A binder for the DUF3791 domain-containing protein of Alistipes faced a helical surface on which aliphatic and aromatic side chains lay among polar and charged ones. The chemical problem was to shield the nonpolar groups from water without burying polar groups that had no partner. All structures and binding effects described here came from computation, and none should be taken as an experimental result.

Target sequence: MTETIDSAMLPFKIQELISIIMDRKRMSGIDAMYYLYTSRLYERMEDPAAKLWYESTLNLYETLEAEKRDERQKDTSSAVSQFIVFCIELYRRAHKGNAPHILSLFRDKGVLKFLTDGFETLHSQSQEYILREIDSYLKNRR

The starting point was a 74-residue minibinder that presented two helices and their connecting loop to the target. Each mutant was built from the running best and compared with it.

Starting binder sequence: GLEARIAQVRRLLRQPPGKKRFFMSTRREAEGMGDEKLRRVAQRQADNLDESYRKLKAALPELEAELRRRRAAS

Modelled complex:
């Protein structure tokens, strides 16, 4: 009886959560639905074992925001890693080396940090531009 | 306590039908866009609201009767 009544609160809580998303993120109803239903939080809300109907709607919103923030951070890290691998191959082709030696050079001379810090600017540039930036960076370090 | 639970159920039952209309409107938009997954999620949430409303409405008299019993016993 009591648990059945408590679990029946869940659809109302989902409505409240969508309203909070629309208001705080300035999303349309459609966009707020996508924002929520693509999340791991939504999967947990539909799992009776999680009993998320006992959580406040504001706590659920904060959980959702933390999940979305972590997803953005993970995606950025993966893209940066792929960019670094690309730069090592670019340098290898241009300078007739092997990848382990180039990775060691990049690590020792701070090129890995340079590429990471400059990712947003560099990753959209031409290969020739990127290679020139790497060569210039290495030339300026002794 | 029981009083707080009854008050919460009463508040939810007073909510206007417009809350369900959001999910029904979303379903219609998803159909127009050809987004079958969004349509299914919106329909499920509309159905879940209907079921929950029915459950809470049926449970309220039992909760009220239990409160009367506890007050009579004190």
């Amino acid at each position: 009886m009591t648990e059945t009544i408590d679990s029946a609160m869940l659809p109302f809580k989902i409505q409240e959560l969508i309203s909070i998303i629309m208001d705080r993120k300035r999303m349309s109803g459609i966009d707020a639905m996508y924002y929520l239903y693509t999340s791991r939080l939504y999967e947990r809300m539909e799992d009776p074992a999680a009993k998320l109907w006992y959580e406040s709607t504001l706590n659920l919103y904060e959980t959702l925001e933390a999940e979305k923030r972590d997803e953005r951070q993970k995606d950025t890290s993966s893209a940066v890693s792929q960019f670094i691998v690309f730069c090592i191959e670019l340098y290898r082709r241009a300078h007739k080396g092997n990848a382990p030696h180039i990775l060691s050079l990049f690590r020792d001379k701070g090129v890995l940090k340079f590429l990471t810090d400059g990712f947003e600017t560099l990753h959209s540039q031409s290969q020739e531009y990127i290679l020139r930036e790497i060569d210039s960076y290495l030339k300026n370090r002794r | 306590g029981l009083e707080a639970r009854i008050a919460q159920v009463r508040r939810l039952l007073r909510q206007p039908p417009g809350k369900k209309r959001f999910f029904m409107s979303t379903r219609r938009e998803a159909e127009g866009m050809g987004d079958e997954k969004l349509r299914r999620v919106a329909q499920r949430q509309a159905d879940n609201l209907d079921e929950s409303y029915r459950k809470l409405k049926a449970a309220l008299p039992e909760l009220e009767a239990e409160l009367r019993r506890r007050r009579a016993a004190s």

## Mutant 1: positions 5 and 8

Arg5→Ala + Gln8→His was examined first, and the prediction was reduced binding. In the binder's first helix, Arg5 had formed a salt bridge with target Asp6, which alanine could not replace. His8 lay against target Met9 as glutamine had, so the lost charge pair was the likelier cause.

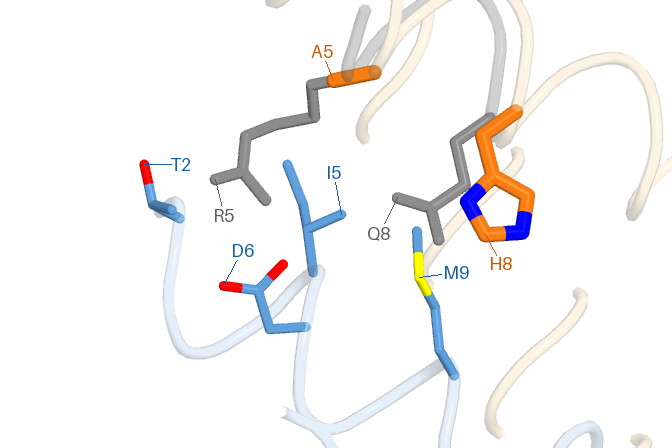
Gln8→His and Arg5→Ala near target Ile5, Asp6 and Met9, with old side chains in gray, new ones in orange and target residues in blue. Throughout, dashed lines are the polar contacts of just the one model drawn; a bond that most other predictions lack is treated as absent in the text.

## Mutant 2: positions 20, 22 and 37

Following Lys20→Tyr + Phe22→Glu + Lys37→Glu, the binder was predicted to bind more weakly. Phe22, in the first helix, had covered target Ile18, Gly29 and Met33, whereas glutamate only grazed target Ser19. A carboxylate probably suited that nonpolar patch poorly. Position 20 had little contact to lose, and Glu37 still met target Tyr37.

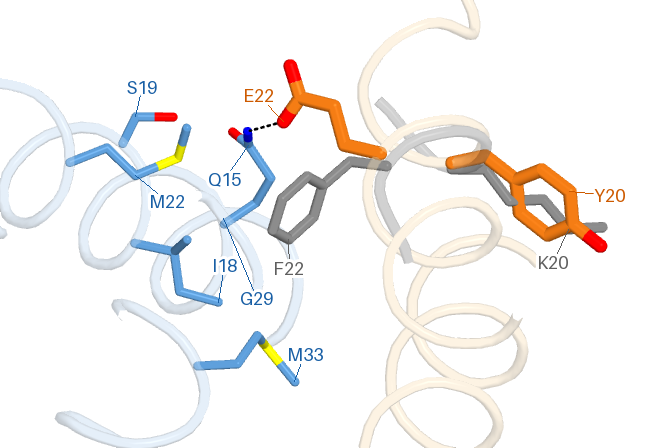
Phe22→Glu and Lys20→Tyr with target Gln15, Ile18, Ser19, Gly29 and Met33.

## Mutant 3: positions 45 and 52

Gln45→Phe + Ser52→Gly appeared highly detrimental to predicted binding. In the second helix, Gln45 had hydrogen-bonded to target Tyr42 and Glu46, and Ser52 to the backbone of target Ala8. Phenylalanine reached further nonpolar surface on target Ile18 and Met33, but neither replacement could supply those bonds. Glycine may also have loosened the helix.

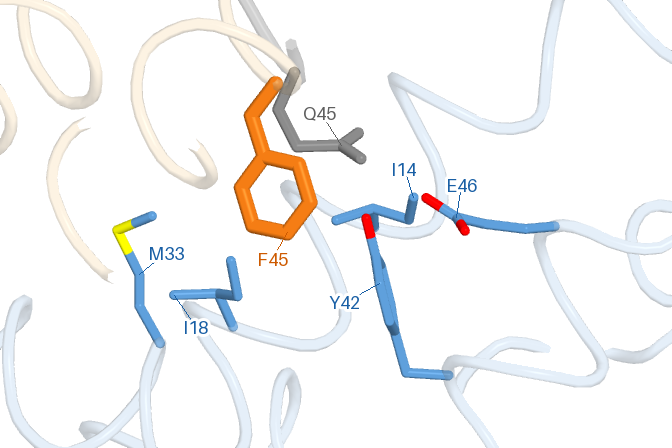
Gln45→Phe with target Ile14, Ile18, Met33, Tyr42 and Glu46.

## Mutant 4: positions 22, 29 and 56

For Phe22→Leu + Glu29→Asp + Leu56→Val, the prediction was a large loss of binding. Each side chain became smaller. Leu22 met target Ile18 and Met22 but left Gly29 and Met33, Asp29 scarcely reached target Ile30, and Val56 only brushed target Ile5, Ala8 and Phe12, where leucine had packed. Similar chemistry apparently could not make up for shorter reach.

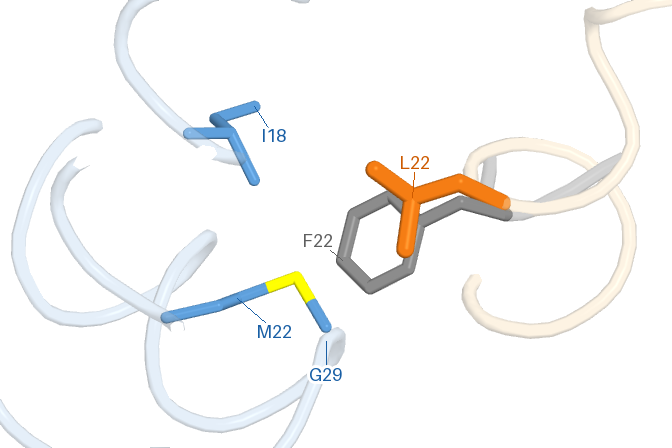
Phe22→Leu near target Ile18, Met22 and Gly29, with the old binder laid onto the new pose.

## Mutant 5: positions 8, 42 and 45

With Gln8→Tyr + Ala42→Gln + Gln45→Ala, the binder was expected to bind far more weakly. The complex could not be modelled reliably, leaving no new contacts to interpret. Alanine necessarily gave up the hydrogen bonds of Gln45, but the larger residues at 8 and 42, beside target Met9 and Met33, could also have interfered.

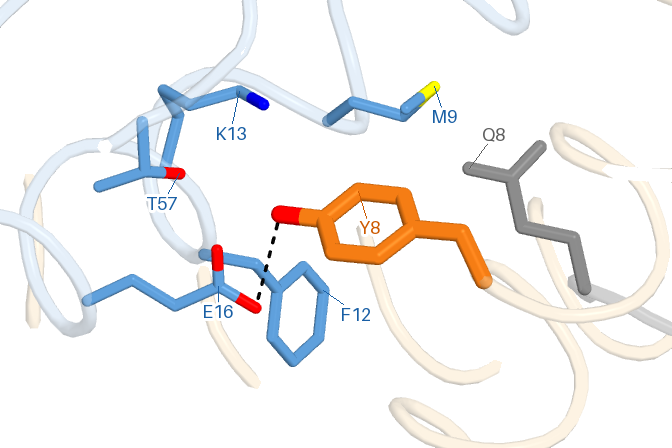
Gln8→Tyr with target Met9, Phe12, Lys13 and Glu16.

## Mutant 6: positions 35, 37 and 62

Asp35→Pro + Lys37→Trp + Glu62→Ser looked very damaging to modelled binding. Asp35, in the binder's loop, had rested against target Tyr34 and hydrogen-bonded to it; proline did neither and may have reshaped the loop. Trp37 spread over target Tyr34, Tyr37 and Thr38, but binder Leu38 lost target Tyr37. Glu62 had been peripheral.

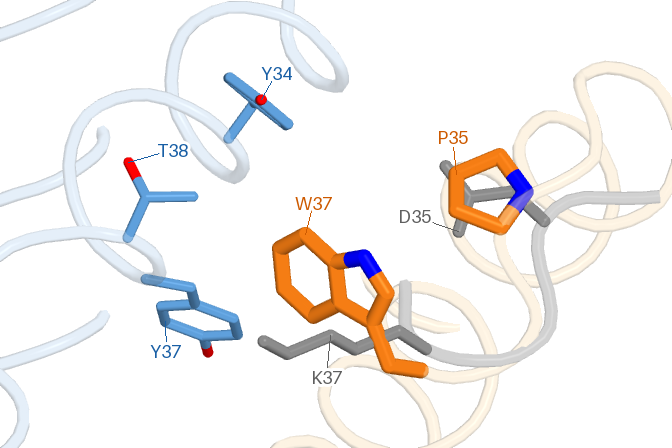
Lys37→Trp and Asp35→Pro with target Tyr34, Tyr37 and Thr38.

## Mutant 7: positions 25 and 26

The prediction for Ser25→Lys + Thr26→Ile was enhanced binding. In the first helix, Thr26 had touched only target Met33, while isoleucine also covered target Gly29 and Ile30. Exchanging a hydroxyl for more hydrocarbon plausibly suited this nonpolar patch, and position 25 made no lasting contact in either form. Both mutations were carried into the new running best.

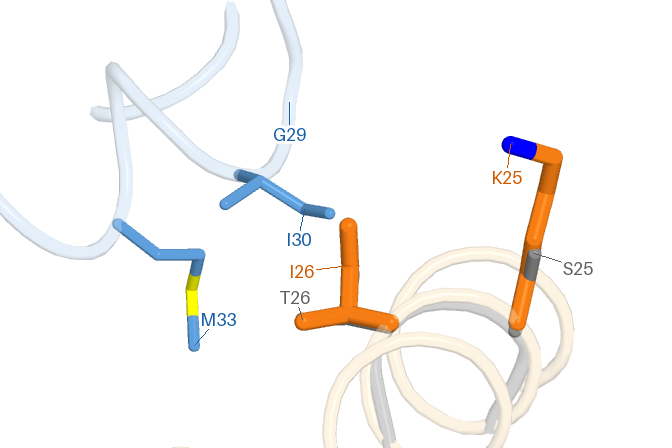
Thr26→Ile and Ser25→Lys with target Gly29, Ile30 and Met33.

## Mutant 8: positions 16, 48 and 56

After Pro16→Ala + Asn48→Ala + Leu56→Tyr, the binder was predicted to bind more strongly. Tyr56 kept leucine's contacts with target Ala8 and Phe12, lay against Ile5 and hydrogen-bonded to the target backbone at Ile5 and Met9. Ala48 met target Pro11 as asparagine had. Ala16 newly touched target Phe12, as did binder Lys19, and removing proline may have regularized the first helix. Their shares could not be separated, and all three mutations joined the running best.

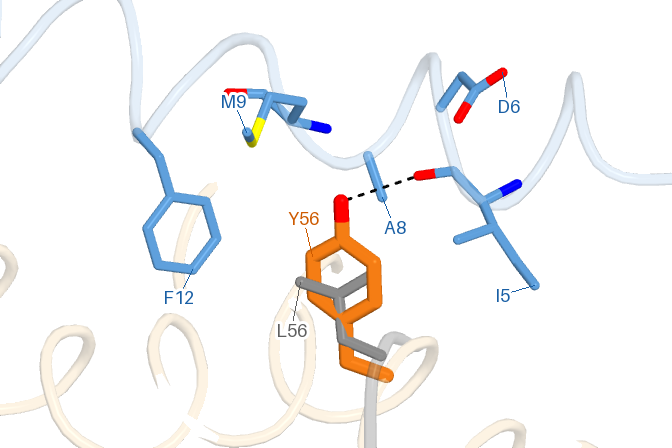
Leu56→Tyr with target Ile5, Ala8, Met9 and Phe12.

## Mutant 9: positions 45 and 49

Gln45→Ile + Leu49→Lys appeared strongly detrimental in the prediction. Ile45 packed against target Ile14 and Met33 but abandoned the hydrogen bonds to target Tyr42 and Glu46. Lys49 retained leucine's contacts with target Pro11 and Phe12 and bonded to target Gln15, while binder Lys19 lost its own bond there. Unpaired polar groups and a charge beside nonpolar surface were both plausible costs.

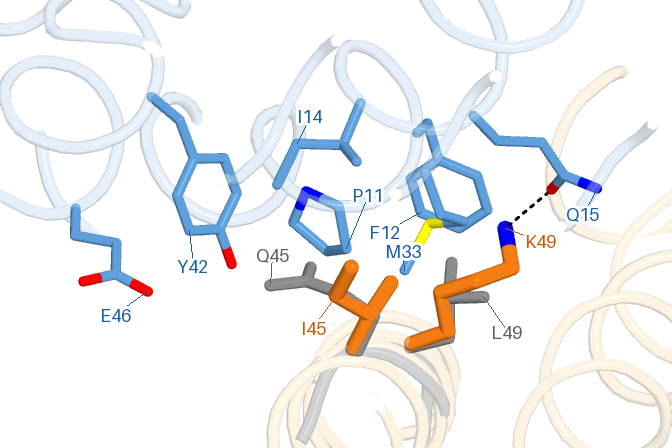
Gln45→Ile and Leu49→Lys with target Pro11, Phe12, Gln15, Tyr42 and Glu46.

## Mutant 10: positions 19, 23 and 52

Lys19→Leu + Phe23→Ser + Ser52→Pro was examined next, and predicted binding fell sharply. Ser23 took over from Lys19 in hydrogen-bonding to target Gln15, but it uncovered target Ile18 and Met33, which the ring had shielded. Pro52 lost the bond to the backbone of target Ala8 and, lacking an amide hydrogen, probably strained the second helix.

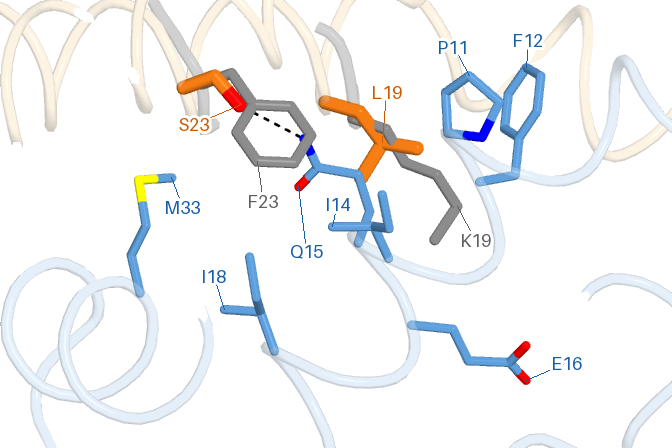
Phe23→Ser and Lys19→Leu with target Phe12, Gln15, Ile18 and Met33.

## Mutant 11: positions 8 and 44

Following Gln8→Glu + Arg44→Gln, the binder was expected to bind about as strongly as before. Glu8 drew back from target Met9. Arg44, once paired with target Glu46, only skimmed it in the running best, as did glutamine. Neither position seemed to bear much load, and the mutations were not kept.

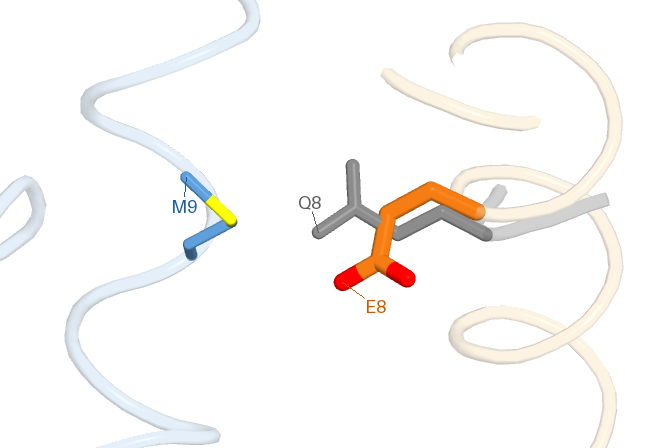
Gln8→Glu beside target Met9.

## Mutant 12: positions 25, 44 and 56

Lys25→Ser + Arg44→Lys + Tyr56→Leu appeared inconsequential for predicted binding. Ser25, like lysine, stayed off the target. Leu56 lacked tyrosine's hydrogen bonds but still covered target Ile5, Ala8 and Phe12, suggesting that packing mattered more there. However, a new salt bridge from Lys44 to target Glu46 could have masked a loss. The running best was unchanged.

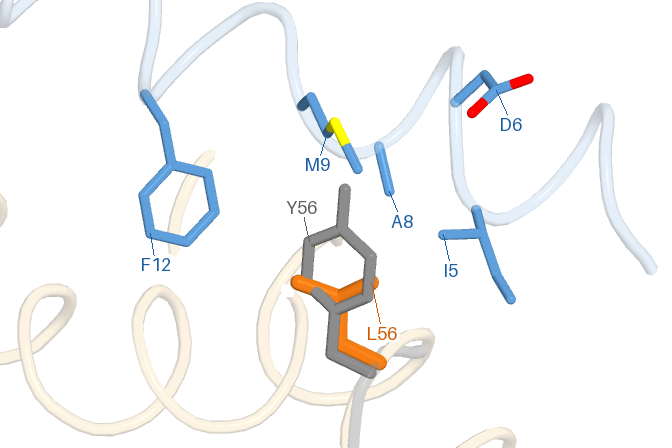
Tyr56→Leu with target Ile5, Ala8, Met9 and Phe12.

## Mutant 13: positions 37 and 48

For Lys37→Arg + Ala48→Asn, the prediction was essentially unchanged binding. Arginine offered target Tyr37 a long, basic side chain much like lysine's, and Asn48 touched target Pro11 as alanine had. This hinted that Ala48 had contributed little to the earlier gain. Neither mutation was kept.

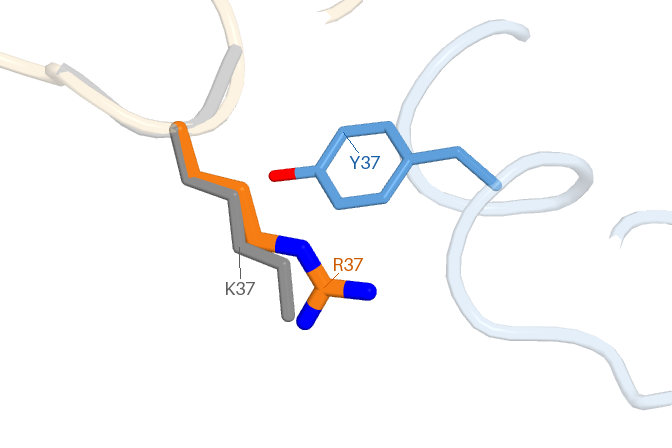
Lys37→Arg beside target Tyr37.

## Mutant 14: positions 16 and 35

With Ala16→Asp + Asp35→Gly, the binder was predicted to bind much more weakly. Asp16 brought a charge near target Phe12 and largely lost alanine's contact with it. Gly35 let go of target Tyr34, as did binder Leu38. Either the misplaced carboxylate or a more flexible, detached loop could have been responsible.

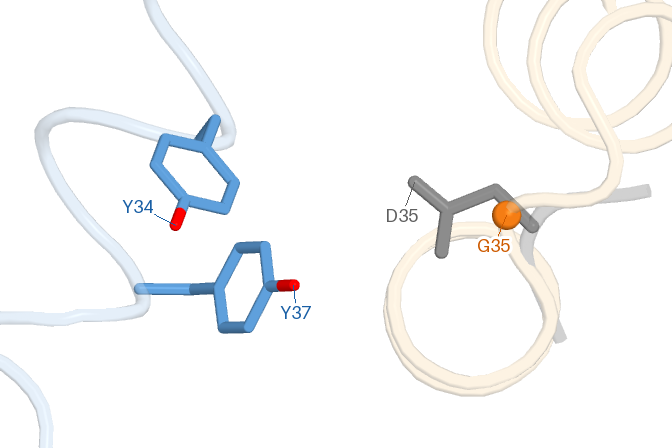
Asp35→Gly with target Tyr34 and Tyr37.

## Mutant 15: positions 5, 22 and 49

Arg5→Lys + Phe22→Leu + Leu49→Ser seemed severely detrimental to computed binding. Lys5 preserved the salt bridge with target Asp6. Leu22, however, only grazed target Ile18 and Met22, and Ser49 scarcely met target Pro11 and Phe12. The thinning of nonpolar packing on both binder helices was the likely explanation.

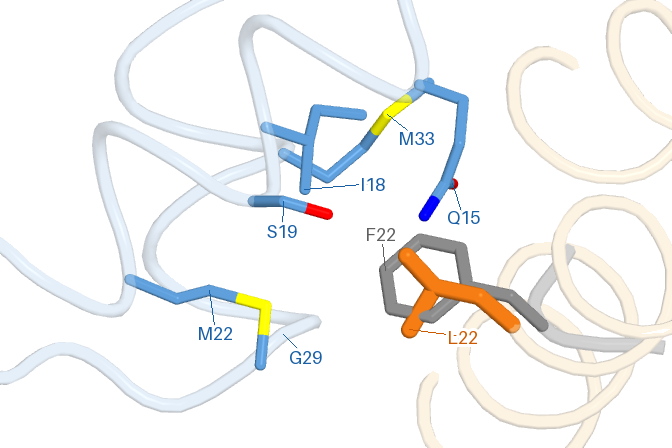
Phe22→Leu with target Gln15, Ile18, Met22 and Gly29.

## Mutant 16: positions 23 and 49

The prediction for Phe23→Ile + Leu49→Val was reduced binding. Ile23 kept target Met33 but lost Gln15 and Ile18, while Val49 left target Phe12 and barely reached Pro11. Both replacements were hydrophobic, so their smaller, β-branched shapes were probably at fault.

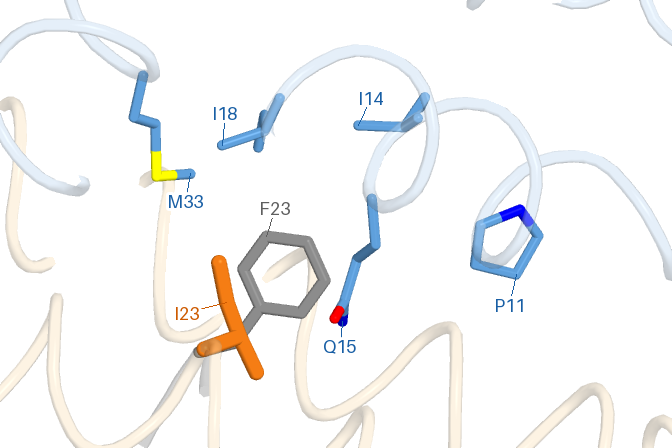
Phe23→Ile with target Gln15, Ile18 and Met33.

## Mutant 17: positions 16 and 35

After Ala16→Val + Asp35→His, modelled binding was about as strong as before. Val16 maintained the nonpolar contact with target Phe12. His35 lost the hydrogen bond to target Tyr34 but, unlike proline or glycine, still lay against it, suggesting that the particular bond was dispensable. The running best was retained.

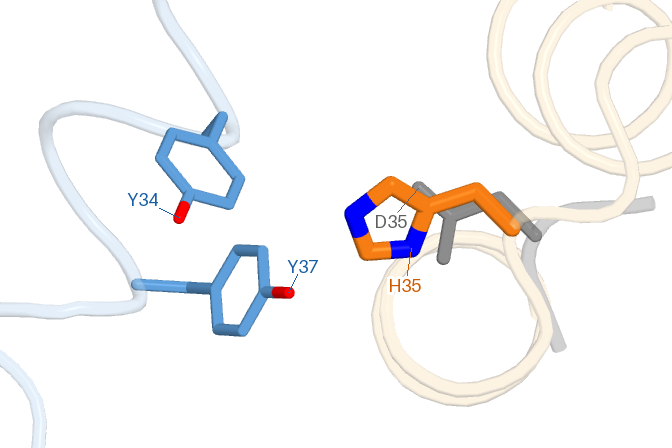
Asp35→His with target Tyr34 and Tyr37.

## Mutant 18: positions 23 and 42

Phe23→Trp + Ala42→Val appeared detrimental to predicted binding. The indole reached target Ile14 but left Ile18, and neighboring binder Ile26 lost target Ile30 and Met33. Val42, like alanine, only brushed target Met33. The larger ring may have disturbed the packing around it.

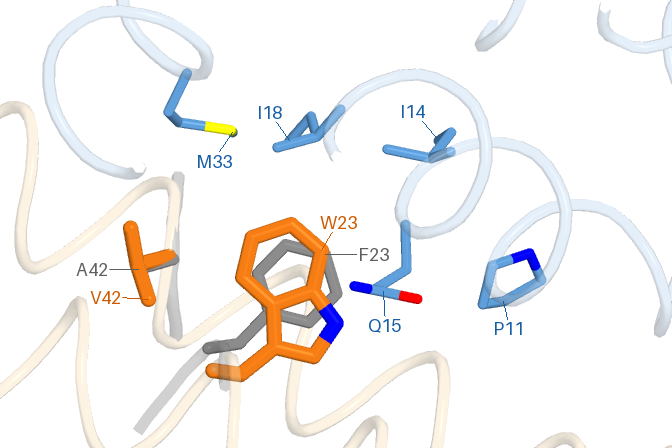
Phe23→Trp and Ala42→Val with target Ile14, Gln15, Ile18 and Met33.

## Mutant 19: positions 12, 22 and 38

For Leu12→Ala + Phe22→Tyr + Leu38→Val, the predicted result was weaker binding. Ala12 still touched target Met9 and Phe12, though with a smaller side chain, and Tyr22 exchanged target Gly29 for Ser19. Val38, in the second helix, kept target Ile30 and Met33 but fell short of Tyr34 and Tyr37. That was the clearest loss of contact, although its effect was not isolated.

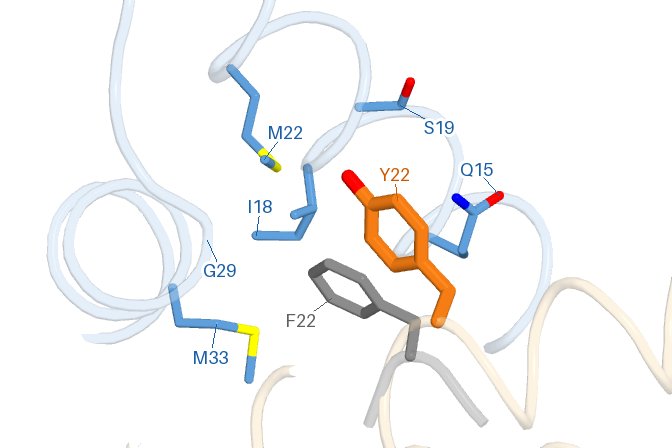
Phe22→Tyr with target Ile18, Ser19, Met22 and Gly29.

## The resulting design and its site

The overall best was mutant 8, carrying Pro16→Ala + Ser25→Lys + Thr26→Ile + Asn48→Ala + Leu56→Tyr. Its interface was modelled with confidence, and it was predicted to bind far better than the starting binder.

Final binder sequence: GLEARIAQVRRLLRQAPGKKRFFMKIRREAEGMGDEKLRRVAQRQADALDESYRKYKAALPELEAELRRRRAAS

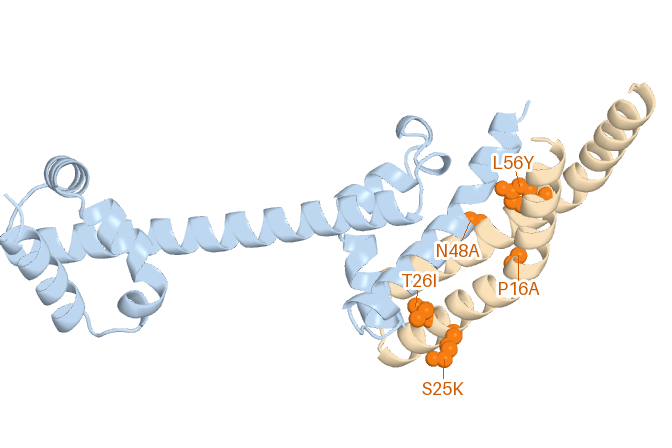
The final complex, with the target in pale blue, the binder in pale orange and side chains that differ from the start as orange spheres.

Although every mutant combined several changes, the predictions consistently favored closely fitted nonpolar side chains. Binder Phe22, Phe23, Ile26 and Leu38 covered the patch around target Ile18, Gly29, Ile30 and Met33. Target Pro11 and Phe12 were best met by leucine at binder position 49, with alanine or valine at 16 beside Phe12, while tyrosine or leucine at 56 had the reach to cover target Ile5 and Ala8.

The favored polar contacts were binder Gln45 with target Tyr42 and Glu46, binder Ser52 with the backbone of target Ala8, and probably a basic residue at 5 opposite target Asp6. The loop fared best when aspartate or histidine at 35 stayed in touch with target Tyr34. Binder positions 8, 25, 44 and 48 allowed some variation.

The predictions disfavored smaller side chains at 22, 23, 38 and 49, valine at 56, tryptophan at 23, charges at 16, 22 or 49, and nonpolar replacements for Gln45. They also weighed against glycine or proline at 35 and 52, where the binder seemed to need both a steady backbone and a side chain that reached the target.